# Refining a minibinder against Legionella CheX

The starting design was a 64-residue minibinder directed at the chemotaxis protein CheX from Legionella. All structures and binding outcomes described here came from computation, and none was measured.

Target sequence: MSIVNTPEIWLNAATDAMNDFVGMGLGEENAAVSIMEYSKIEDPKQLFSSYLILSCEDHQVEIGLHANTENMKRITQKMLALTPEEMVDKEQTSDALNEAINIISGGIKSRLNEHIYGGIMLGLPRFSHSIEAARNREFLLQYVTIGDLSMGISVQTLA

Starting binder sequence: NAIYRLKLRARMILKFAEFGFDFDAYSLEEIRELLEEVDEEDDGDEELEELKEAVIKRFFGNSQ

Predicted complex (target, then binder):
């Protein structure tokens, strides 16, 4: 099916789901959203990532959410309803990013599920201390700033 | 720590529900799984019990 083989459709759905996450989930509903060129990751070795595989028919797409240390801390604080002065530890941070990718992936499913035979099934989130860009697969990355948060959202086809 | 992860998920479910009963970030299956996990891990945390009750009321209240 041509829809499932078009990475841009998955990326657009992911970007829309991320906007909902930031607005509804993080309380930034009035934040300005700006889309940046997807190749502008400042230092990929300083990013934390969570990945989740969406499966449908014979197709798999891996969604990634990426943040630097400061944005990761802020996302975690917002999800836990903590102030900027309150500390978070590594387990809280990894769980927050894993839950964020689960939320975004659910939003992708809700947008695309009825257009895909058999629907979409979510895998489990997987936290990583680095970007895991596959060298032999299409990898699309879009960097989005919403309010004071900057995050990367990525799509790569696995099959 | 399962307790704080369960509290986190319950909070997020309720935040998204504020925009409508049928919003799609979390499926009903996922919400049922949360409630089962809370029952398995519950060791008297007051906030988790409050969140559990709020989730039940929001999504299953008219079945009681």
């Amino acid at each position: 099916m041509s829809i499932v083989n078009t990475p841009e459709i998955w990326l657009n759905a992911a970007t829309d789901a991320m906007n909902d996450f930031v607005g509804m989930g993080l309380g930034e509903e009035n934040a300005a959203v700006s889309i940046m060129e997807y190749s502008k990751i400042e230092d990929p070795k300083q990013l934390f990532s969570s990945y989740l595989i969406l499966s449908c028919e014979d197709h798999q797409v891996e969604i990634g959410l990426h943040a630097n240390t400061e944005n990761m801390k802020r996302i975690t604080q917002k999800m836990l309803a903590l102030t900027p002065e309150e500390m978070v530890d590594k387990e809280q941070t990894s769980d927050a990013l894993n839950e964020a990718i689960n939320i975004i992936s659910g939003g992708i499913k809700s947008r695309l599920n009825e257009h895909i035979y058999g629907g979409i099934m979510l895998g489990l989130p997987r936290f990583s201390h680095s970007i895991e860009a596959a060298r032999n697969r299409e990898f699309l990355l879009q960097y989005v700033t919403i309010g004071d948060l900057s995050m990367g959202i990525s799509v790569q086809t696995l099959a | 720590n399962a307790i704080y992860r369960l509290k986190l998920r319950a909070r997020m479910i309720l935040k998204f529900a504020e925009f409508g009963f049928d919003f799609d970030a979390y499926s009903l299956e996922e919400i049922r799984e949360l409630l089962e996990e809370v029952d398995e891990e519950d060791d008297g945390d007051e906030e988790l019990e409050e969140l559990k009750e709020a989730v039940i009321k929001r999504f299953f209240g008219n079945s009681q």

The binder laid its first helix and the following loop across a helical face of CheX. Along that helix, Y4 met target Q92, L8 lay against target M79, L80, D95 and E99, and R9 formed a salt bridge with target E99. Binder M12, F16 and F19 together covered a largely nonpolar patch of target M24, G25, M79 and I103, while binder K15 hydrogen-bonded to the G25 backbone. From the binder's loop, A25 and Y26 reached target I103, and Y26 also hydrogen-bonded to E99.

Each mutant carried replacements in the binder and was compared with the working design, the best one up to that point.

## Y4F

With Y4F, computed binding went up sharply. Near the start of the binder's first helix, tyrosine had rested only against target Q92, whereas phenylalanine also reached L80 and D95. Losing the hydroxyl probably let the ring settle closer to the nonpolar L80. This mutant became the working design.

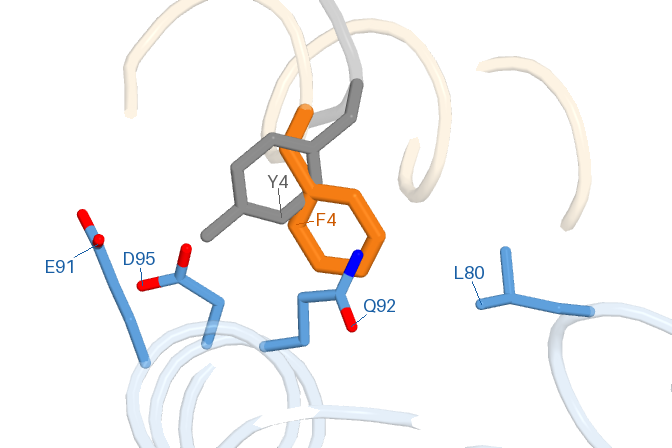
Y4F beside target L80, E91, Q92 and D95, with the old side chain gray, the new one orange and target residues blue. Each close-up shows one of several predicted models, with close polar atoms joined by dashes; the text goes by what most predictions agree on, which may be fewer bonds.

## R9K and R11E

The helix replacements R9K and R11E were predicted to weaken binding greatly. Binder K9 kept the salt bridge to target E99 but lost arginine's broader contact with it, while binder E11 leaned on target L80, which R11 had only grazed. Either the smaller charged group or an acid beside leucine could have been responsible. Neither was kept.

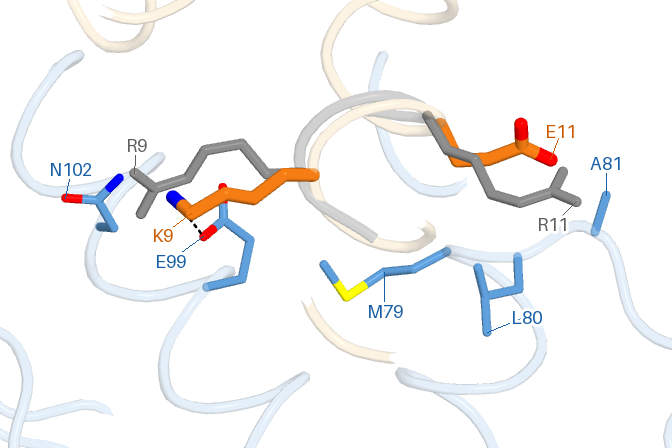
R9K and R11E with target M79, L80, A81, E99 and N102.

## L8F and K15F

The mutant combining L8F and K15F underperformed badly in silico and could not be placed reliably on CheX. In the working design's helix, L8 had nestled among target M79, L80, A96 and E99, and K15 had lain against target G25. An aromatic ring may have been too bulky at either site, and both were dropped.

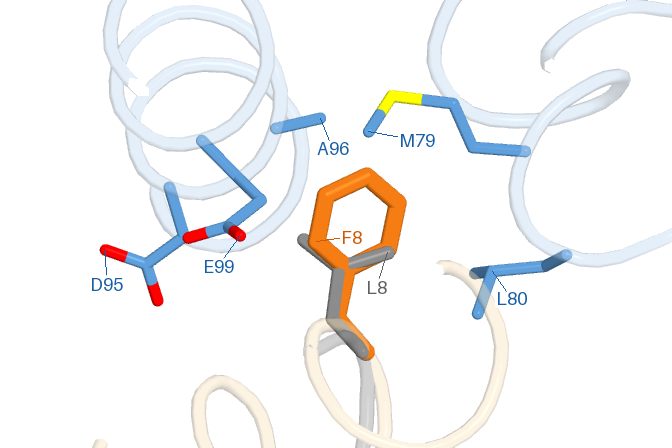
L8F laid onto the earlier design's pose, near target M79, L80, D95, A96 and E99.

## R9M

On its own, R9M was expected to hurt. Methionine is long but uncharged, so it lost the salt bridge and only brushed target E99. Other contacts shifted, with binder Y26 leaving target I103 and binder L8 gaining D95, among others. The gains apparently did not make up for the lost charge pair, and arginine stayed.

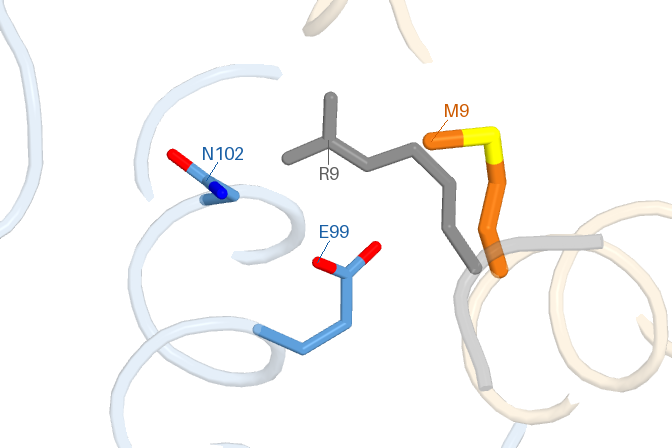
R9M with target E99 and N102.

## F19P and Y26E

Together, F19P and Y26E had a strongly negative predicted effect, leaving no dependable binding pose. Binder F19 had covered target M24, and binder Y26 had engaged E99 and I103. Proline could have distorted the helix end, and glutamate in the loop could have repelled E99. Both were discarded.

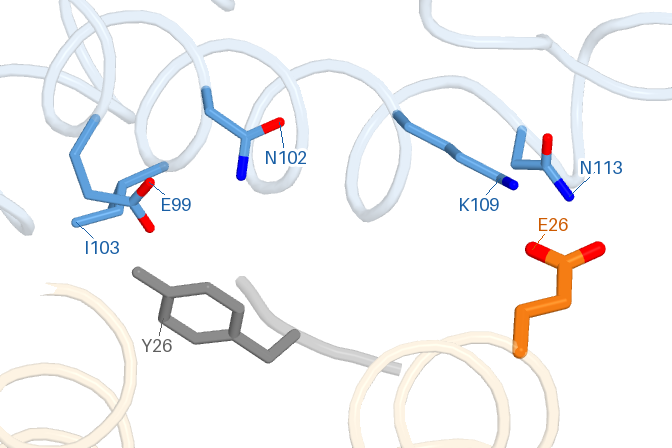
Y26E laid onto the earlier design's pose, near target E99, N102, I103, K109 and N113.

## M12H

Computed binding went down steeply with M12H, and the binder's placement became uncertain. From the middle of the helix, methionine had fitted among target G25, M79 and I103. A rigid, polar histidine probably suited that greasy hollow poorly, and M12 remained.

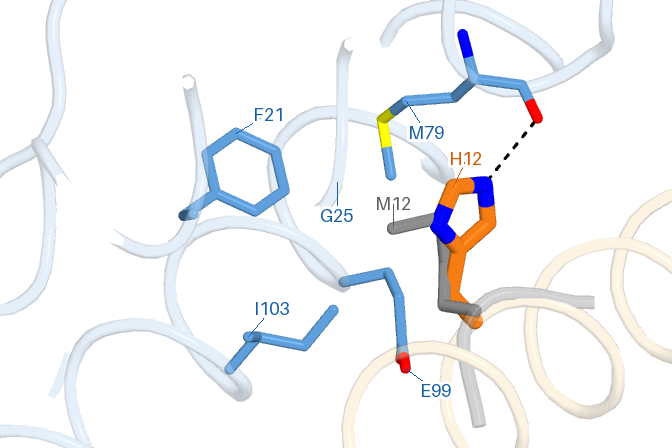
M12H with target F21, G25, M79, E99 and I103.

## F19V

F19V was predicted to weaken binding substantially. The short valine hardly reached target M24, and binder F16 lost its contact there too. Binder F21 moved against target D20 and M24, but this seemed a poor substitute for the original aromatic cover. Phenylalanine was retained.

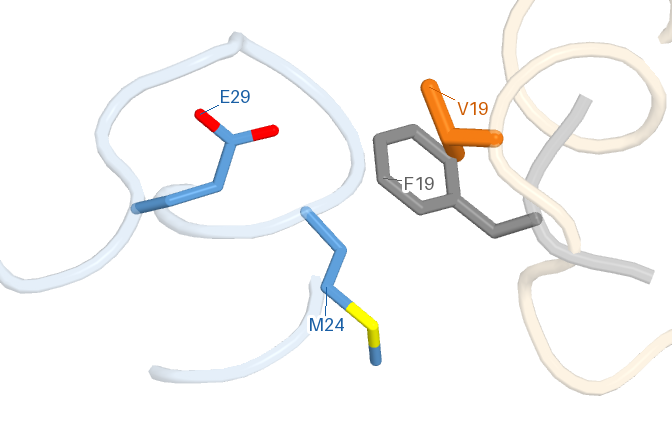
F19V with target M24 and E29.

## F4Y and F23A

Pairing F4Y with F23A sent computed binding far down. The restored tyrosine again met only target Q92, giving up L80 and D95. In the binder's loop, F23 had lain against target D20 and M24, whereas alanine merely skimmed S110. The earlier Y4F result suggested that the reversion contributed, but the effect of F23A alone remained unknown. The working design was unchanged.

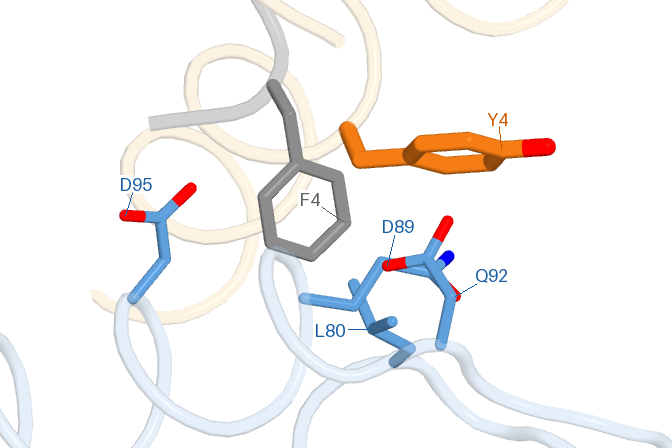
F4Y with target L80, D89, Q92 and D95.

## F23H and A25P

The loop mutant with F23H and A25P outperformed the working design in silico. Binder H23 traded target D20 and M24 for R111, and binder P25 added G106 to alanine's contact with I103. Histidine can stack against arginine, and proline may have stiffened the loop while filling space over the glycine. Their separate contributions were unresolved, and both were carried forward.

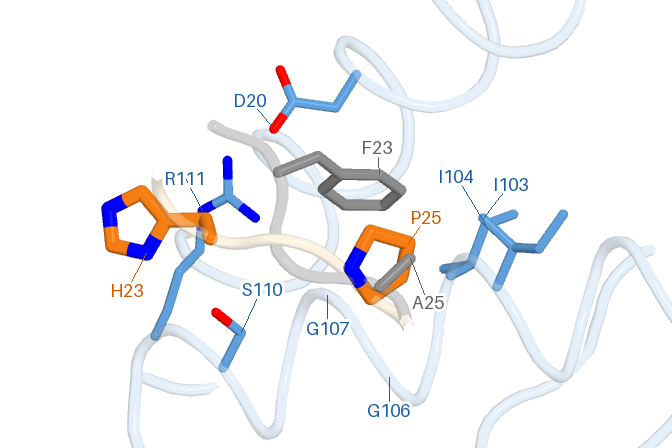
F23H and A25P with target D20, I103, I104, G106, G107, S110 and R111.

## R5Q and P25A

R5Q with P25A was expected to hurt considerably. In the binder's helix, Q5 made firmer contact with target D95 than arginine had, but lacked its complementary charge. Binder A25 only grazed target I103, G106 and G107, and binder H23 lost R111. This suggested that proline had held the loop in place, although R5Q may have shared the blame. Neither was adopted.

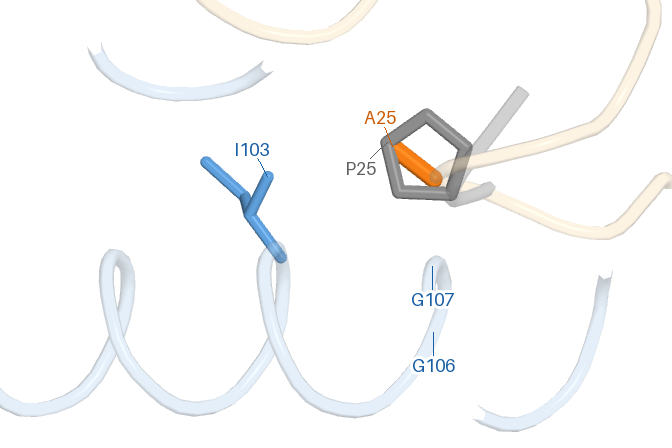
P25A with target I103, G106 and G107.

## F4L and K15Q

The predicted effect of F4L and K15Q was negative. Binder L4 met target E91 and Q92 but lost L80 and D95, perhaps lacking the ring's reach. Binder Q15 hydrogen-bonded to the target G25 backbone, where lysine had by then made only light contact. That bond did not rescue the pair, which was set aside.

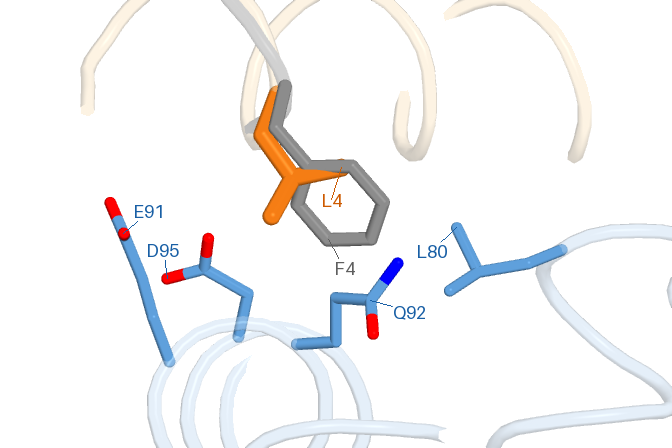
F4L with target L80, E91, Q92 and D95.

## L8Y

L8Y underperformed by a wide margin in silico, with no trustworthy pose. As with the earlier phenylalanine, a ring probably overfilled the space that leucine occupied among target M79, L80, A96 and E99. This time no second replacement clouded the result, and L8 stayed.

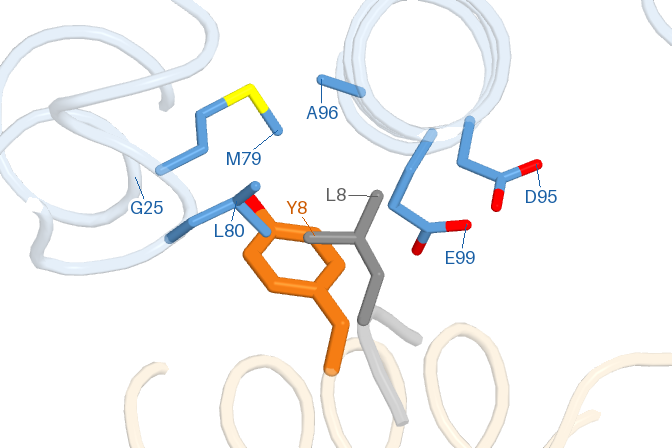
L8Y with target G25, M79, L80, D95, A96 and E99.

## R9H

With R9H, computed binding fell heavily and the binder found no well-defined position. Histidine is short and mostly neutral, so it probably could not reproduce arginine's salt bridge or close contact with target E99. It was not kept.

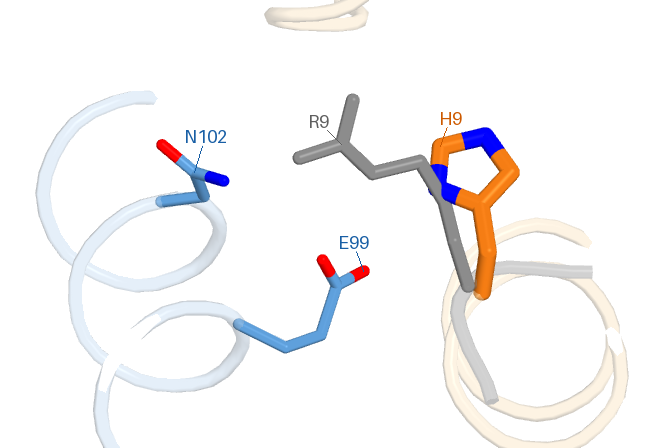
R9H with target E99 and N102.

## P25M and Y26R

The loop replacements P25M and Y26R were predicted to weaken binding severely, and no reliable complex emerged. They removed both the proline over target I103 and G106 and the tyrosine linking E99 with I103. Arginine might have paired with E99, but any such benefit was apparently outweighed. Both were dropped.

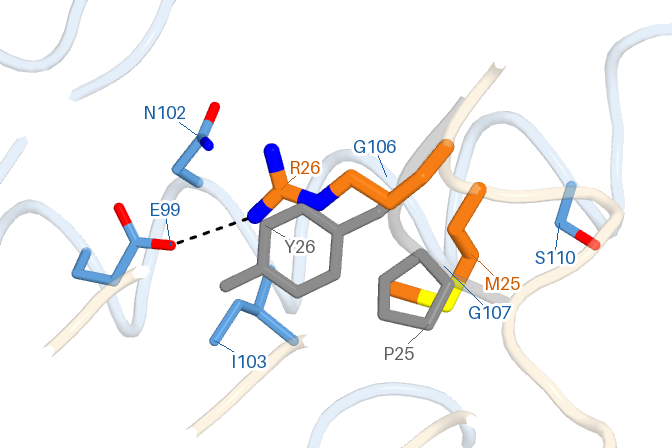
P25M and Y26R with target E99, N102, I103, G106, G107 and S110.

## L8V and R9I

Combining L8V and R9I had a large negative predicted effect and left the pose unresolved. Valine probably fell short of target M79 and L80, and isoleucine offered E99 no charge. Both also branch close to the backbone, which could have strained the binder's helix. The working design stood.

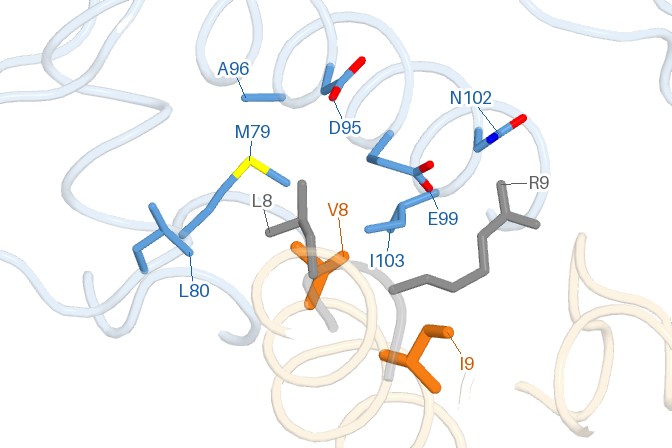
L8V and R9I with target M79, L80, D95, A96, E99, N102 and I103.

## R11T and F21A

R11T with F21A was expected to help. In the binder's helix, T11 lightly touched target M79 as well as L80. In its loop, A21 settled against target M24, where phenylalanine had made no consistent contact. Binder K15 also gained hydrogen bonds to the backbones of target G25, K78 and M79. The smaller side chains may have allowed a closer approach, though neither could be credited alone. Both were kept.

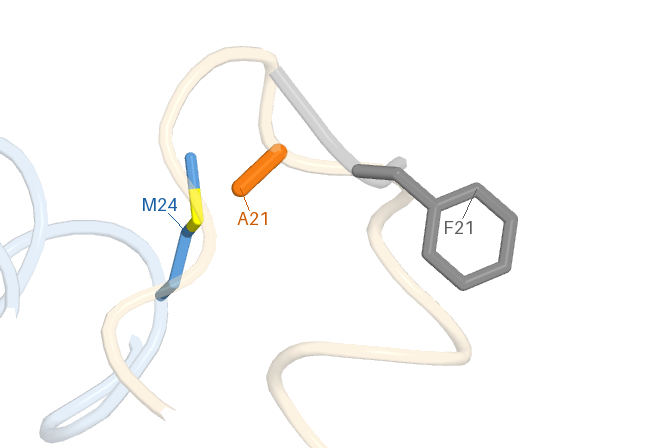
F21A beside target M24, with the old binder laid onto the new pose.

## The resulting design

The best design overall carried Y4F, R11T, F21A, F23H and A25P. It far outperformed the starting design in silico, and its interface was predicted with confidence.

Final binder sequence: NAIFRLKLRATMILKFAEFGADHDPYSLEEIRELLEEVDEEDDGDEELEELKEAVIKRFFGNSQ

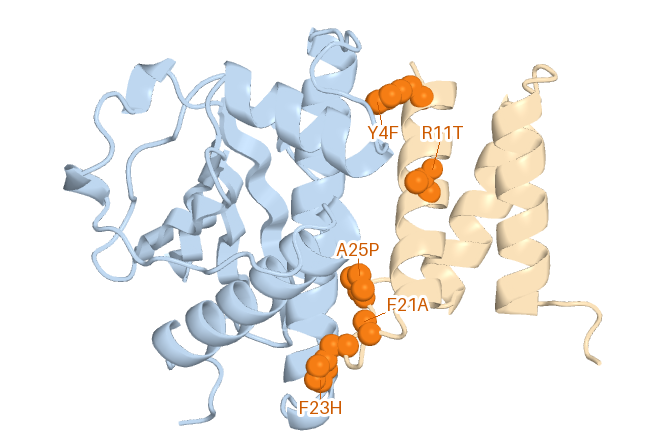
The whole final complex, with CheX pale blue, the binder pale orange and side chains that differ from the start as orange spheres.

## What the predictions favored against CheX

The predictions favored a nonpolar stripe along the binder's helix: phenylalanine at 4 by target L80, leucine at 8 against M79 and L80, methionine at 12 between M79 and I103, and phenylalanine at 19 over M24. Binder F16 also covered this surface but was never varied. Beside the stripe, arginine at 9 was preferred for target E99, and lysine at 15 could bond to the target's backbone.

In the binder's loop, the favored arrangement set H23 against target R111, P25 over I103 and G106, and Y26 between E99 and I103. Small residues at binder positions 11 and 21 were favored together. Support for these choices came only from paired replacements.

The clearest things to avoid, by prediction, were tyrosine at binder position 4 or 8, histidine at 12, valine at 19, and loss of the positive charge at 9.